The target is a transcriptional regulator with an XRE-family HTH domain, from Longimicrobium.

Target sequence: MARYDPDPPFGAVLRRLRTDRRFTIEEAAQRGGVTANYLGDVERGQRNPTMKVVARILAGLQVSWTQFAELLDNSPEQKAP

Starting binder, an antibody Fv with heavy chain (HC) and light chain (LC), each numbered sequentially: VH: DVQLQESGPSLVKPSQTLSLTCSVTGDSITSDKWSWIRKFPGNRLEYMGYVSQSGSTFYNPSLKSRISITRDTSKNQYYLDLNSVTTEDTATYYCANRHPGYWGQGTLVTVSA VL: DIVLTQSPATLSVTPGNSVSLSCRASQSVFMLLHWYQQKSHESPRLLIKAVTYRESGIPSRFSGSGSGTDFTLSINSVETEDFGMYFCQQTLNKLWTFGGGTKLEIK

Modelled complex:
């Protein structure tokens, strides 16, 4: 049970990492061992992924935890959809 | 290299406003989030809040009614105002960005009658 | 608030021996946990970012481990310049929080 309030939202950072690497949701989901619907929900902030799931997604995108942390710390504020 | 330097009074009386300036060199303050953090006697660290790239702010809920963080992009400075201080606000105040490891040298502010 | 609990509060060690410092989070912070050293009259110095990544210039005798809620900073063969305060910090949330610190002192 992860209750967290990142800035920007956790899923927005994952989406940015994915799109910067030019993966579709389908490709990134396959590489991370999740469904495309699940990854889409995570990116929209509608699911709180476990650490294991986040680790798999990051590994599939070839992203280190420090790269993830830096984007989470410094990404511009995201507008609500 | 990003460098941060705090400046302001070292002594403030109870009920007054504590006002500090952080001067940033080596980066534009509009390209990052910029924070204030304080360390109390006894080594407890408290995150106070930040001003974002867009100028929006986040404040520690424990301080929300008393704190203001603002900036002047033309001077590449950002500011802390903490209203209605008491002796419990005595601390070393640091400016910092939101990347771990980028802290100013700190300035001790004593709140005393 | 995410509470970080460091233990022990004080750790006395003879130089040359090894120590481990504990940081426990009240909820998972994933790998977004960092370690700082602070000596008297200095700003905190980042040692380790994201649990395991040593900052440039940090000696290899410092290492970090853990994940989720349980984290450890290890110092192998403590040297005299290592004495001081050590803090953990989480950066998962907008409200950063820090541990209460461990003072490493000479035995």
């Amino acid at each position: 049970m992860a209750r967290y309030d990142p800035d920007p939202p956790f899923g927005a950072v994952l989406r940015r990492l994915r799109t910067d690497r030019r993966f579709t949701i389908e490709e990134a989901a396959q590489r991370g061992g999740v469904t495309a619907n699940y990854l889409g929900d995570v990116e929209r902030g509608q699911r709180n992924p476990t650490m294991k799931v986040v680790a798999r997604i990051l590994a599939g995108l070839q992203v280190s935890w420090t790269q993830f942390a830096e984007l989470l710390d410094n990404s511009p504020e995201q507008k609500a959809p | 290299d990003v460098q941060l330097q705090e400046s302001g009074p070292s002594l403030v009386k109870p009920s007054q406003t504590l006002s500090l300036t952080c001067s940033v060199t080596g980066d534009s303050i509009t390209s990052d989030k910029w924070s204030w953090i304080r360390k109390f006697p006894g080594n407890r660290l408290e995150y106070m809040g930040y001003v974002s790239q867009s100028g929006s702010t986040f404040y520690n809920p424990s301080l929300k009614s008393r704190i203001s963080i603002t900036r002047d992009t033309s001077k590449n400075q950002y500011y802390l105002d903490l209203n209605s201080v008491t002796t419990e606000d005595t601390a070393t105040y640091y400016c910092a960005n939101r990347h771990p490891g980028y802290w100013g040298q700190g300035t001790l502010v004593t709140v005393s009658a | 608030d995410i509470v970080l609990t460091q233990s022990p509060a004080t750790l006395s060690v003879t130089p040359g021996n090894s120590v481990s410092l504990s940081c426990r989070a009240s909820q998972s912070v994933f790998m977004l946990l960092h370690w700082y050293q602070q000596k008297s009259h200095e700003s905190p110095r980042l040692l380790i970012k994201a649990v395991t990544y040593r900052e440039s210039g940090i000696p290899s005798r410092f290492s970090g481990s853990g994940s989720g809620t349980d984290f450890t900073l290890s110092i192998n063969s403590v040297e005299t310049e290592d004495f001081g305060m050590y803090f953990c910090q989480q950066t998962l949330n907008k409200l950063w929080t820090f541990g209460g610190g461990t003072k490493l002192e000479i035995k």

Nothing here was measured: the structures are computed, and each effect was judged by comparing how a structure prediction model rated the interfaces.

## Trial 1: HC D32G + LC L32F

Quick pass on HC D32G + LC L32F: the pair was predicted to hurt binding, so the template stayed as it was. HC 32 lies in CDR-H1, where glycine removed a charged side chain. LC 32 lies in CDR-L1, where phenylalanine replaced leucine with a larger, aromatic group. Neither the template nor the mutant had a dependable docked pose, so no contact can explain the drop.

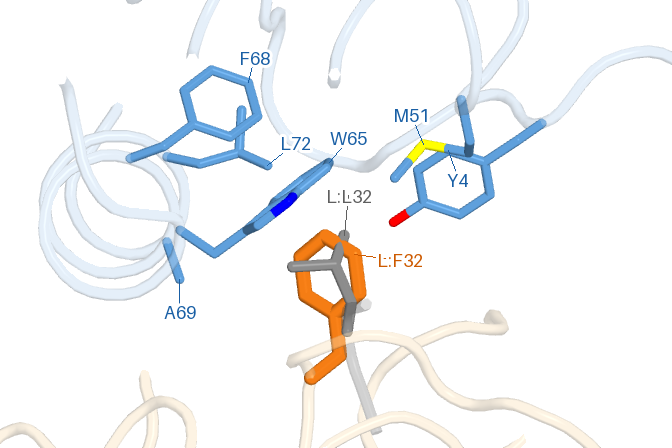
LC L32F near target residues Y4, M51, W65, F68, A69 and L72, with the old side chain in gray, the new one in orange and the target in blue. Each close-up shows one of several predicted models, with close polar atoms joined by dashes; only those that persist from model to model count as bonds in the text.

## Trial 2: HC D32E + LC F30Y + LC T91D

The HC D32E + LC F30Y + LC T91D mutant was predicted to be less able to bind the target, and none of its changes was kept. In CDR-H1, D32E preserved the negative charge on a longer side chain. In CDR-L1, F30Y added a polar hydroxyl to an aromatic ring. In CDR-L3, T91D introduced a negative charge. With no reliable pose before or after, the three effects cannot be separated.

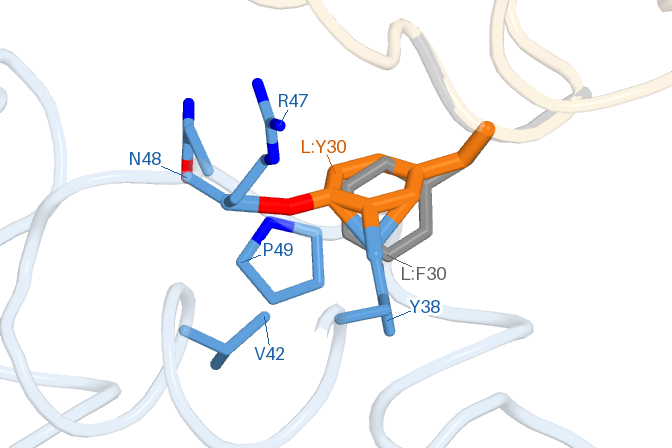
LC F30Y, with the old binder laid onto the new pose, near target residues Y38, V42, R47, N48 and P49.

## Trial 3: HC D32N + LC L32F

Flagging HC D32N + LC L32F: this mutant was probably looser than the running best, by prediction, and the template stood. Asparagine is close to aspartate in size but carries no charge, so D32N tested charge more than shape in CDR-H1. L32F again enlarged the CDR-L1 side chain. It had now appeared in two losing pairs, but always beside a change at HC 32, so neither pair isolates it. The poses remained too uncertain to supply a reason.

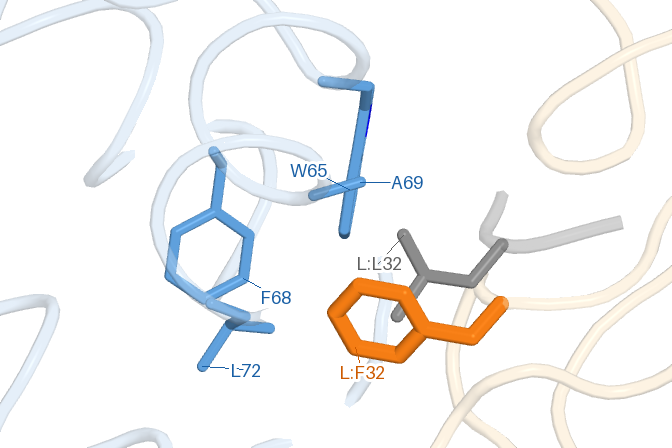
LC L32F near target residues W65, F68, A69 and L72.

## Trial 4: LC Q27D + LC L92W

Following LC Q27D + L92W, the binder was predicted to bind less tightly, and both changes were dropped. Q27D put a negative charge in CDR-L1 in place of a neutral polar group. L92W swapped a mid-sized greasy side chain in CDR-L3 for a bulky aromatic one. Without trustworthy contacts on either side of the comparison, it is unclear which change mattered.

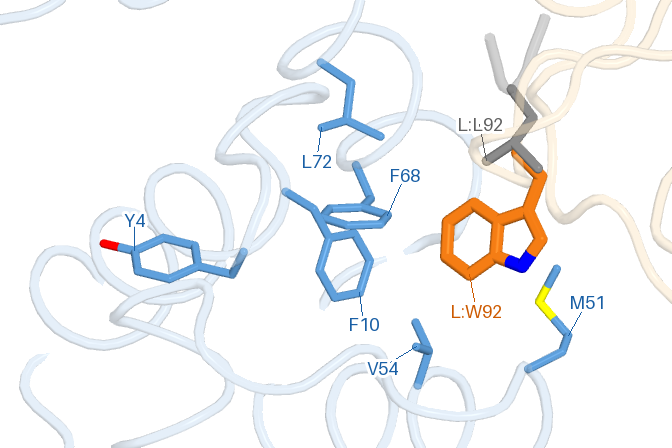
LC L92W near target residues Y4, F10, M51, V54, F68 and L72.

## Trial 5: HC R98H + LC Q27P + LC A50P

Given HC R98H + LC Q27P + LC A50P, the model would expect diminished binding, so the template was retained. R98H shortened a positively charged side chain in CDR-H3 and weakened its charge. The other two changes put proline, which restricts the backbone, into CDR-L1 and CDR-L2. Stiffened loops may have played a part, but the uncertain poses cannot confirm it.

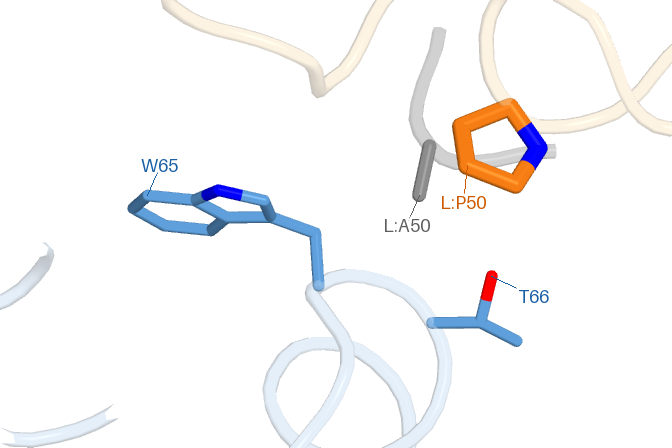
LC A50P near target residues W65 and T66.

## Trial 6: LC F30T + LC Y53N

Quick pass on LC F30T + Y53N: predicted to hurt binding, with neither change carried forward. Both replaced an aromatic side chain with a smaller polar one, at position 30 in CDR-L1 and position 53 in CDR-L2. The likeliest general reason is lost aromatic surface, though no dependable contact shows what either ring had been touching.

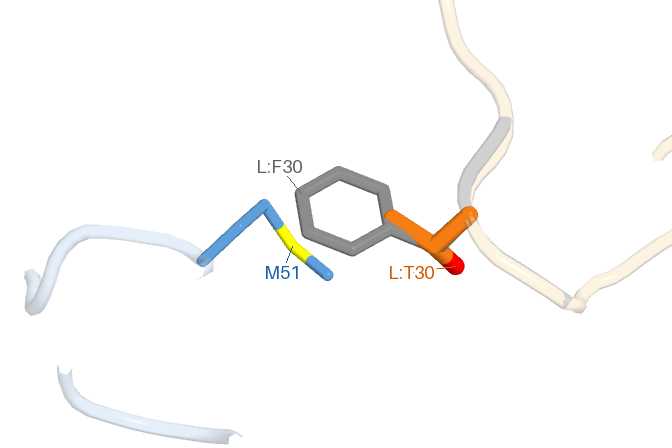
LC F30T, with the old binder laid onto the new pose, near target residue M51.

## Trial 7: HC K33N + HC Q53N + LC K94N

The HC K33N + HC Q53N + LC K94N mutant was predicted to be less able to bind the target, and the template did not change. Two lysines, one in CDR-H1 and one in CDR-L3, lost their positive charge, while Q53N shortened a polar side chain in CDR-H2. The target sequence is rich in acidic residues, so the missing charge may have cost something. The poses were too unsure to test that.

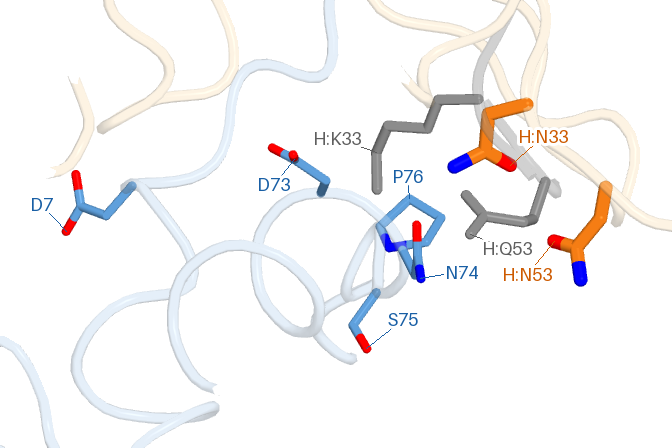
HC K33N and HC Q53N near target residues D7, D73, N74, S75 and P76.

## Trial 8: HC Q53S + HC R98K + LC A50W

Flagging HC Q53S + HC R98K + LC A50W: probably looser than the running best, as modelled, and not adopted. Q53S trimmed a polar side chain in CDR-H2. R98K kept the positive charge in CDR-H3 but changed the group carrying it. A50W put a very large aromatic side chain where CDR-L2 had a tiny one. No steady contacts were available to divide the blame.

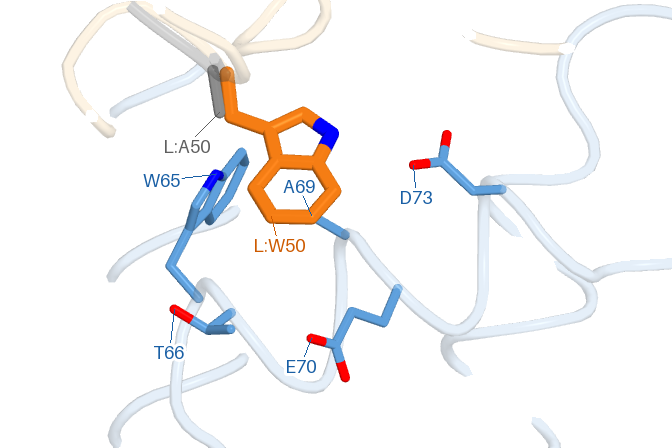
LC A50W, with the old binder laid onto the new pose, near target residues W65, T66, A69, E70 and D73.

## Trial 9: HC S56G + LC Y53W

Following HC S56G + LC Y53W, the binder was predicted to bind the target less tightly, and the template was left alone. S56G removed a small polar side chain from CDR-H2 and gave the backbone more freedom. Y53W kept an aromatic group in CDR-L2 but enlarged it and removed the tyrosine hydroxyl. The contacts could not be resolved well enough to favor either explanation.

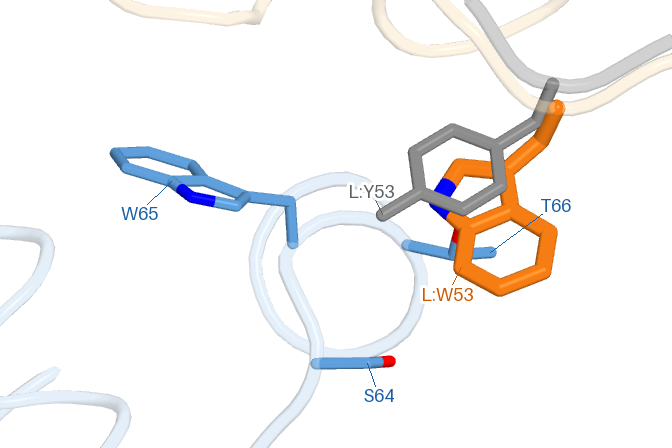
LC Y53W near target residues S64, W65 and T66.

## Trial 10: HC S31Y + LC Y53I

Given HC S31Y + LC Y53I, the model would expect diminished binding, and both positions kept their template residues. S31Y placed a large aromatic side chain in CDR-H1 where a small polar one had been. Y53I removed both the ring and the hydroxyl from CDR-L2. Either could matter, but the pair was tested together and without a convincing pose.

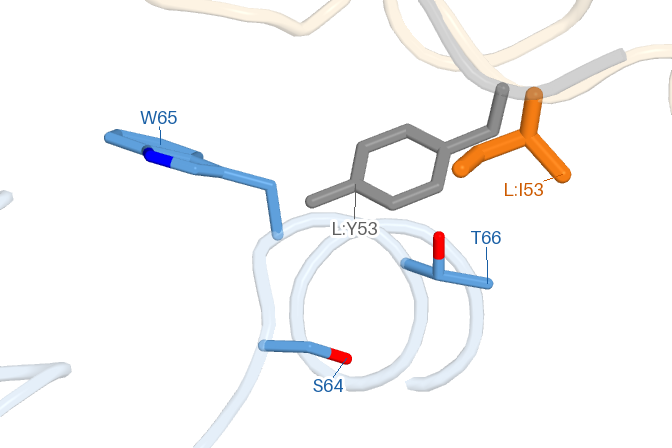
LC Y53I near target residues S64, W65 and T66.

## Trial 11: HC R98D + LC M31W

Quick pass on HC R98D + LC M31W: predicted to hurt binding, so the template held. R98D reversed the charge in CDR-H3 from positive to negative. M31W exchanged a flexible greasy side chain in CDR-L1 for a bulky, rigid aromatic one. Charge reversal is the more drastic change chemically, but nothing in the uncertain poses shows that it drove the result.

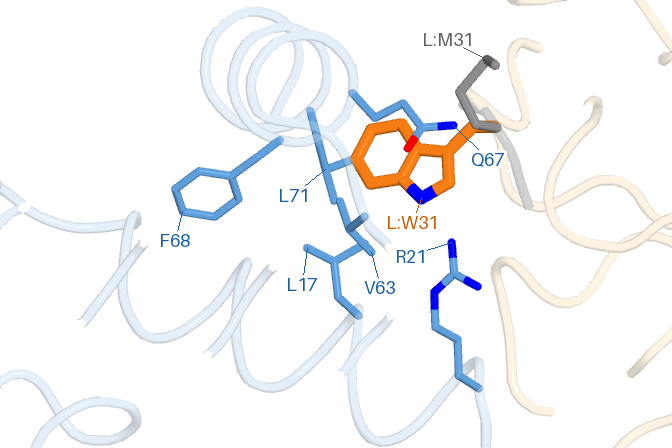
LC M31W, with the old binder laid onto the new pose, near target residues L17, R21, V63, Q67, F68 and L71.

## Trial 12: LC L92K + LC N93M + LC W96R

The LC L92K + N93M + W96R mutant was predicted to be far better able to bind the target, and it became the new template. All three changes sit in CDR-L3, and a readable interface now appeared. K92 packed against the target's P8 and F10, M93 against its D7, and R96 formed a salt bridge with its D73. The added positive charge probably suited this acidic site, but the trial does not show how much each change contributed.

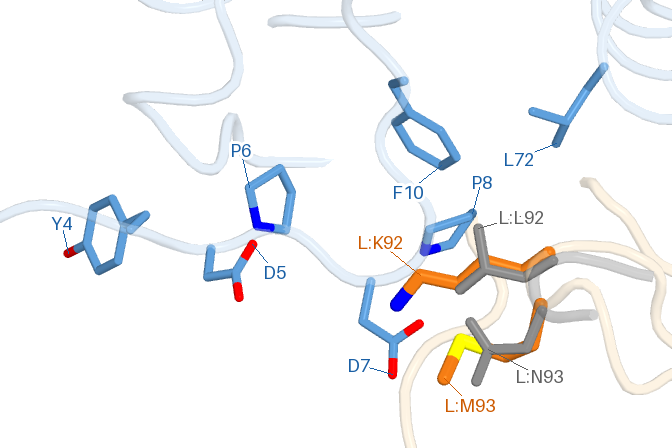
LC L92K and LC N93M near target residues Y4, D5, P6, D7, P8, F10 and L72.

## Trial 13: HC S54N + LC K92L + LC K94Y

Flagging HC S54N + LC K92L + LC K94Y: probably much looser than the running best, by prediction, so the template was kept. In the template, LC K92 packed on the target's P8 and F10, LC K94 made a salt bridge with its E77, and HC S54 in CDR-H2 only grazed its K79. The mutant lost its dependable pose altogether. Removing two positive charges from CDR-L3 is a plausible cause, with S54N an untested contributor.

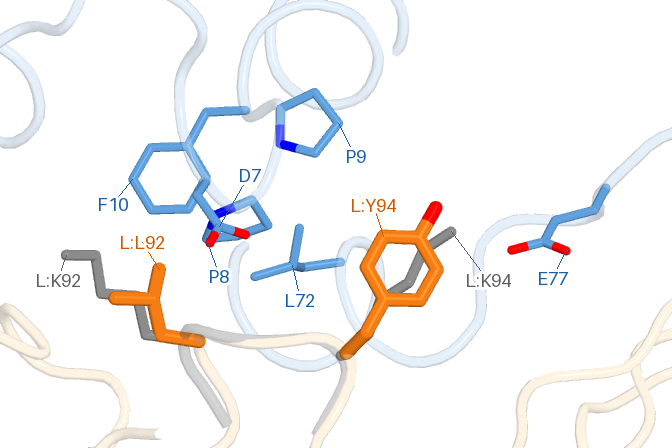
LC K92L and LC K94Y, with the mutant laid onto the earlier design's pose, near target residues D7, P8, P9, F10, L72 and E77.

## Trial 14: LC T91R + LC R96W

Following LC T91R + R96W, the binder was predicted to bind the target more tightly, and both changes entered the template. Within CDR-L3, the salt bridge to the target's D73 passed from R96 to R91. T91 had made only slight contact with L72, and the restored W96 now made only slight contact with D73. Elsewhere, HC D32 gained a hydrogen bond to N74 and HC H99 packed on E70, while HC K33 lost its hydrogen bond to the D73 backbone and its packing on N74. Position 91 may simply be a better place for the positive charge, but the mixed gains and losses do not settle it.

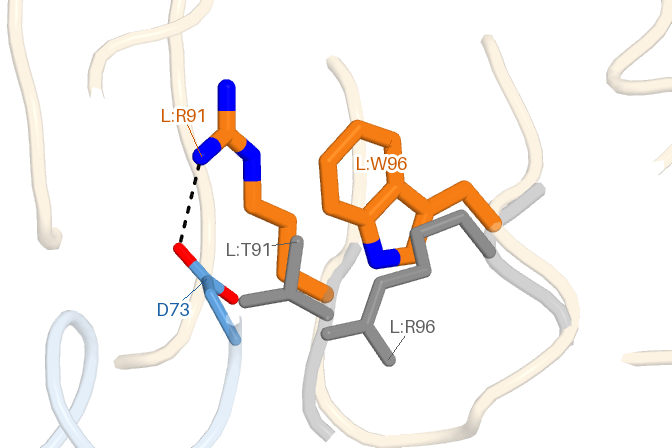
LC T91R and LC R96W near target residue D73.

## Trial 15: HC F58Y + HC H99T

Given HC F58Y + H99T, the model would expect improved binding, and this mutant became the template. In CDR-H3, H99 had packed on the target's E70 and N74; the smaller T99 kept only E70. In CDR-H2, residue 58 had no steady target contact as either phenylalanine or tyrosine. The listed contacts therefore do not explain the gain, and the two changes were not separated.

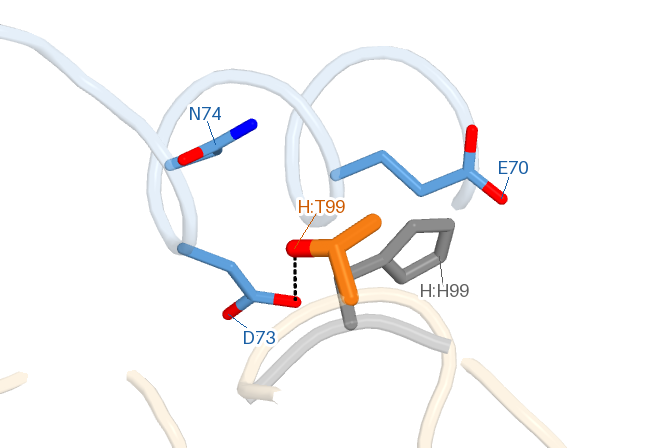
HC H99T near target residues E70, D73 and N74.

## Trial 16: HC S31Q + HC D32L

Quick pass on HC S31Q + D32L: predicted to hurt binding badly, so the template remained. Both residues sit in CDR-H1 and had reached the target's N74, S31 through a backbone hydrogen bond and D32 through a hydrogen bond of its own. Q31 had no steady contact, and L32 merely packed on N74. HC Q53, R98 and T99 also lost contacts, with N74, the D73 backbone and E70 respectively. New contacts from HC S54 to E77 and from LC L32 to W65 and L72 did not compensate. Leucine's nonpolar side chain cannot replace a hydrogen bond, which probably explains part of the loss.

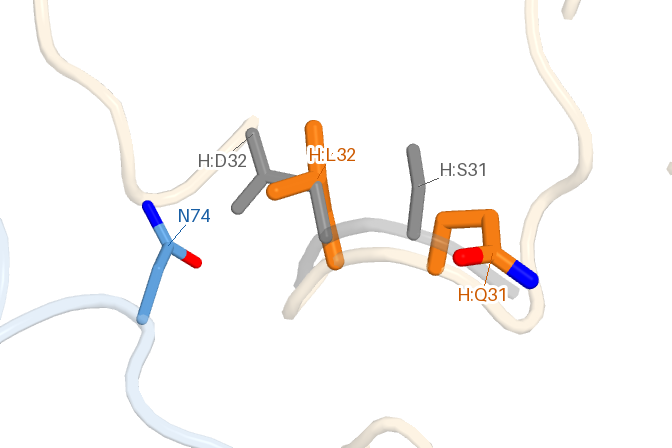
HC D32L and HC S31Q near target residue N74.

## Trial 17: HC S31L + HC S54G + LC L32S

The HC S31L + HC S54G + LC L32S mutant was predicted to be far less able to bind the target, and the template was unchanged. Before, HC S31 made its backbone hydrogen bond to the target's N74, HC S54 only brushed E77, and LC L32 packed on F10, F68 and A69. Afterward, no reliable pose remained. Serine is smaller and more polar than leucine, so L32S probably weakened that greasy contact, though the trial does not isolate it.

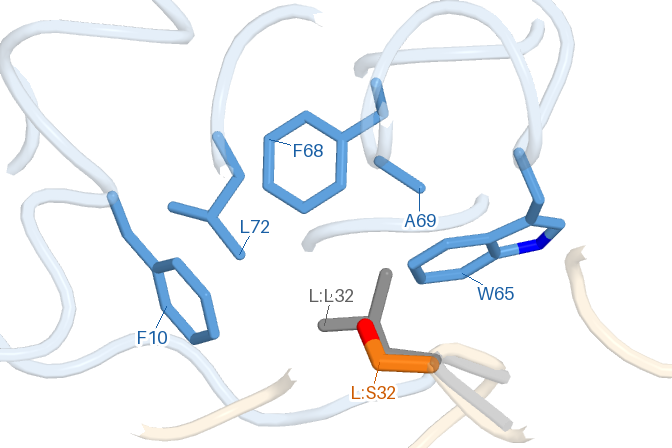
LC L32S, with the mutant laid onto the earlier design's pose, near target residues F10, W65, F68, A69 and L72.

## The best design

The mutant from trial 15 finished as the overall best, predicted to be far better than the start. It carried HC F58Y + H99T and LC T91R + L92K + N93M, with LC W96 back to its original residue.

Final binder: VH: DVQLQESGPSLVKPSQTLSLTCSVTGDSITSDKWSWIRKFPGNRLEYMGYVSQSGSTYYNPSLKSRISITRDTSKNQYYLDLNSVTTEDTATYYCANRTPGYWGQGTLVTVSA VL: DIVLTQSPATLSVTPGNSVSLSCRASQSVFMLLHWYQQKSHESPRLLIKAVTYRESGIPSRFSGSGSGTDFTLSINSVETEDFGMYFCQQRKMKLWTFGGGTKLEIK

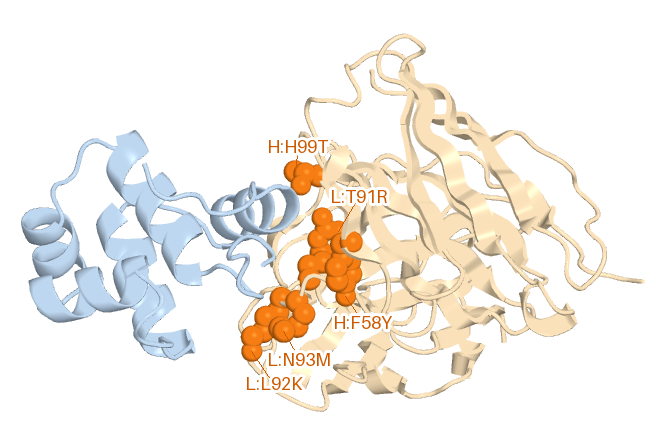
The whole final complex, with the target in pale blue, the binder in pale orange and the side chains that differ from the start as orange spheres.

## What this target wants from a binder

The predictions favored positive charge in CDR-L3, facing the target's acidic residues. In the final model, LC R91 paired with D73 and LC K94 with D5, while LC K92 packed on P8 and F10 and LC M93 on D7 and P8. Arginine at LC 91 or 96 could reach D73, and the design with it at 91 ranked higher. Acid at 91, or loss of the lysine at 94, appeared only in losing combinations.

CDR-L1 and CDR-L2 called for well-fitted greasy and aromatic side chains. LC F30, M31 and L32 covered a patch including F10, M51, W65 and F68, while A50 and Y53 flanked it near T66. Every substitution tried at these five positions lost, whether larger, smaller or more polar, though always alongside other changes.

The heavy chain needed polar residues around N74: S31, D32, K33 and Q53 all hydrogen-bonded there. R98 reached the D73 backbone, and S56 reached E77. Replacements at these positions also lost, again only in combination, so keeping them is the cautious choice. At HC 99, a small threonine against E70 came with a gain that the contacts do not explain.

The predictions therefore advise against stripping positive charge from CDR-L3, putting polar groups into the greasy CDR-L1 patch, or placing bulky or nonpolar residues at HC 31 and 32.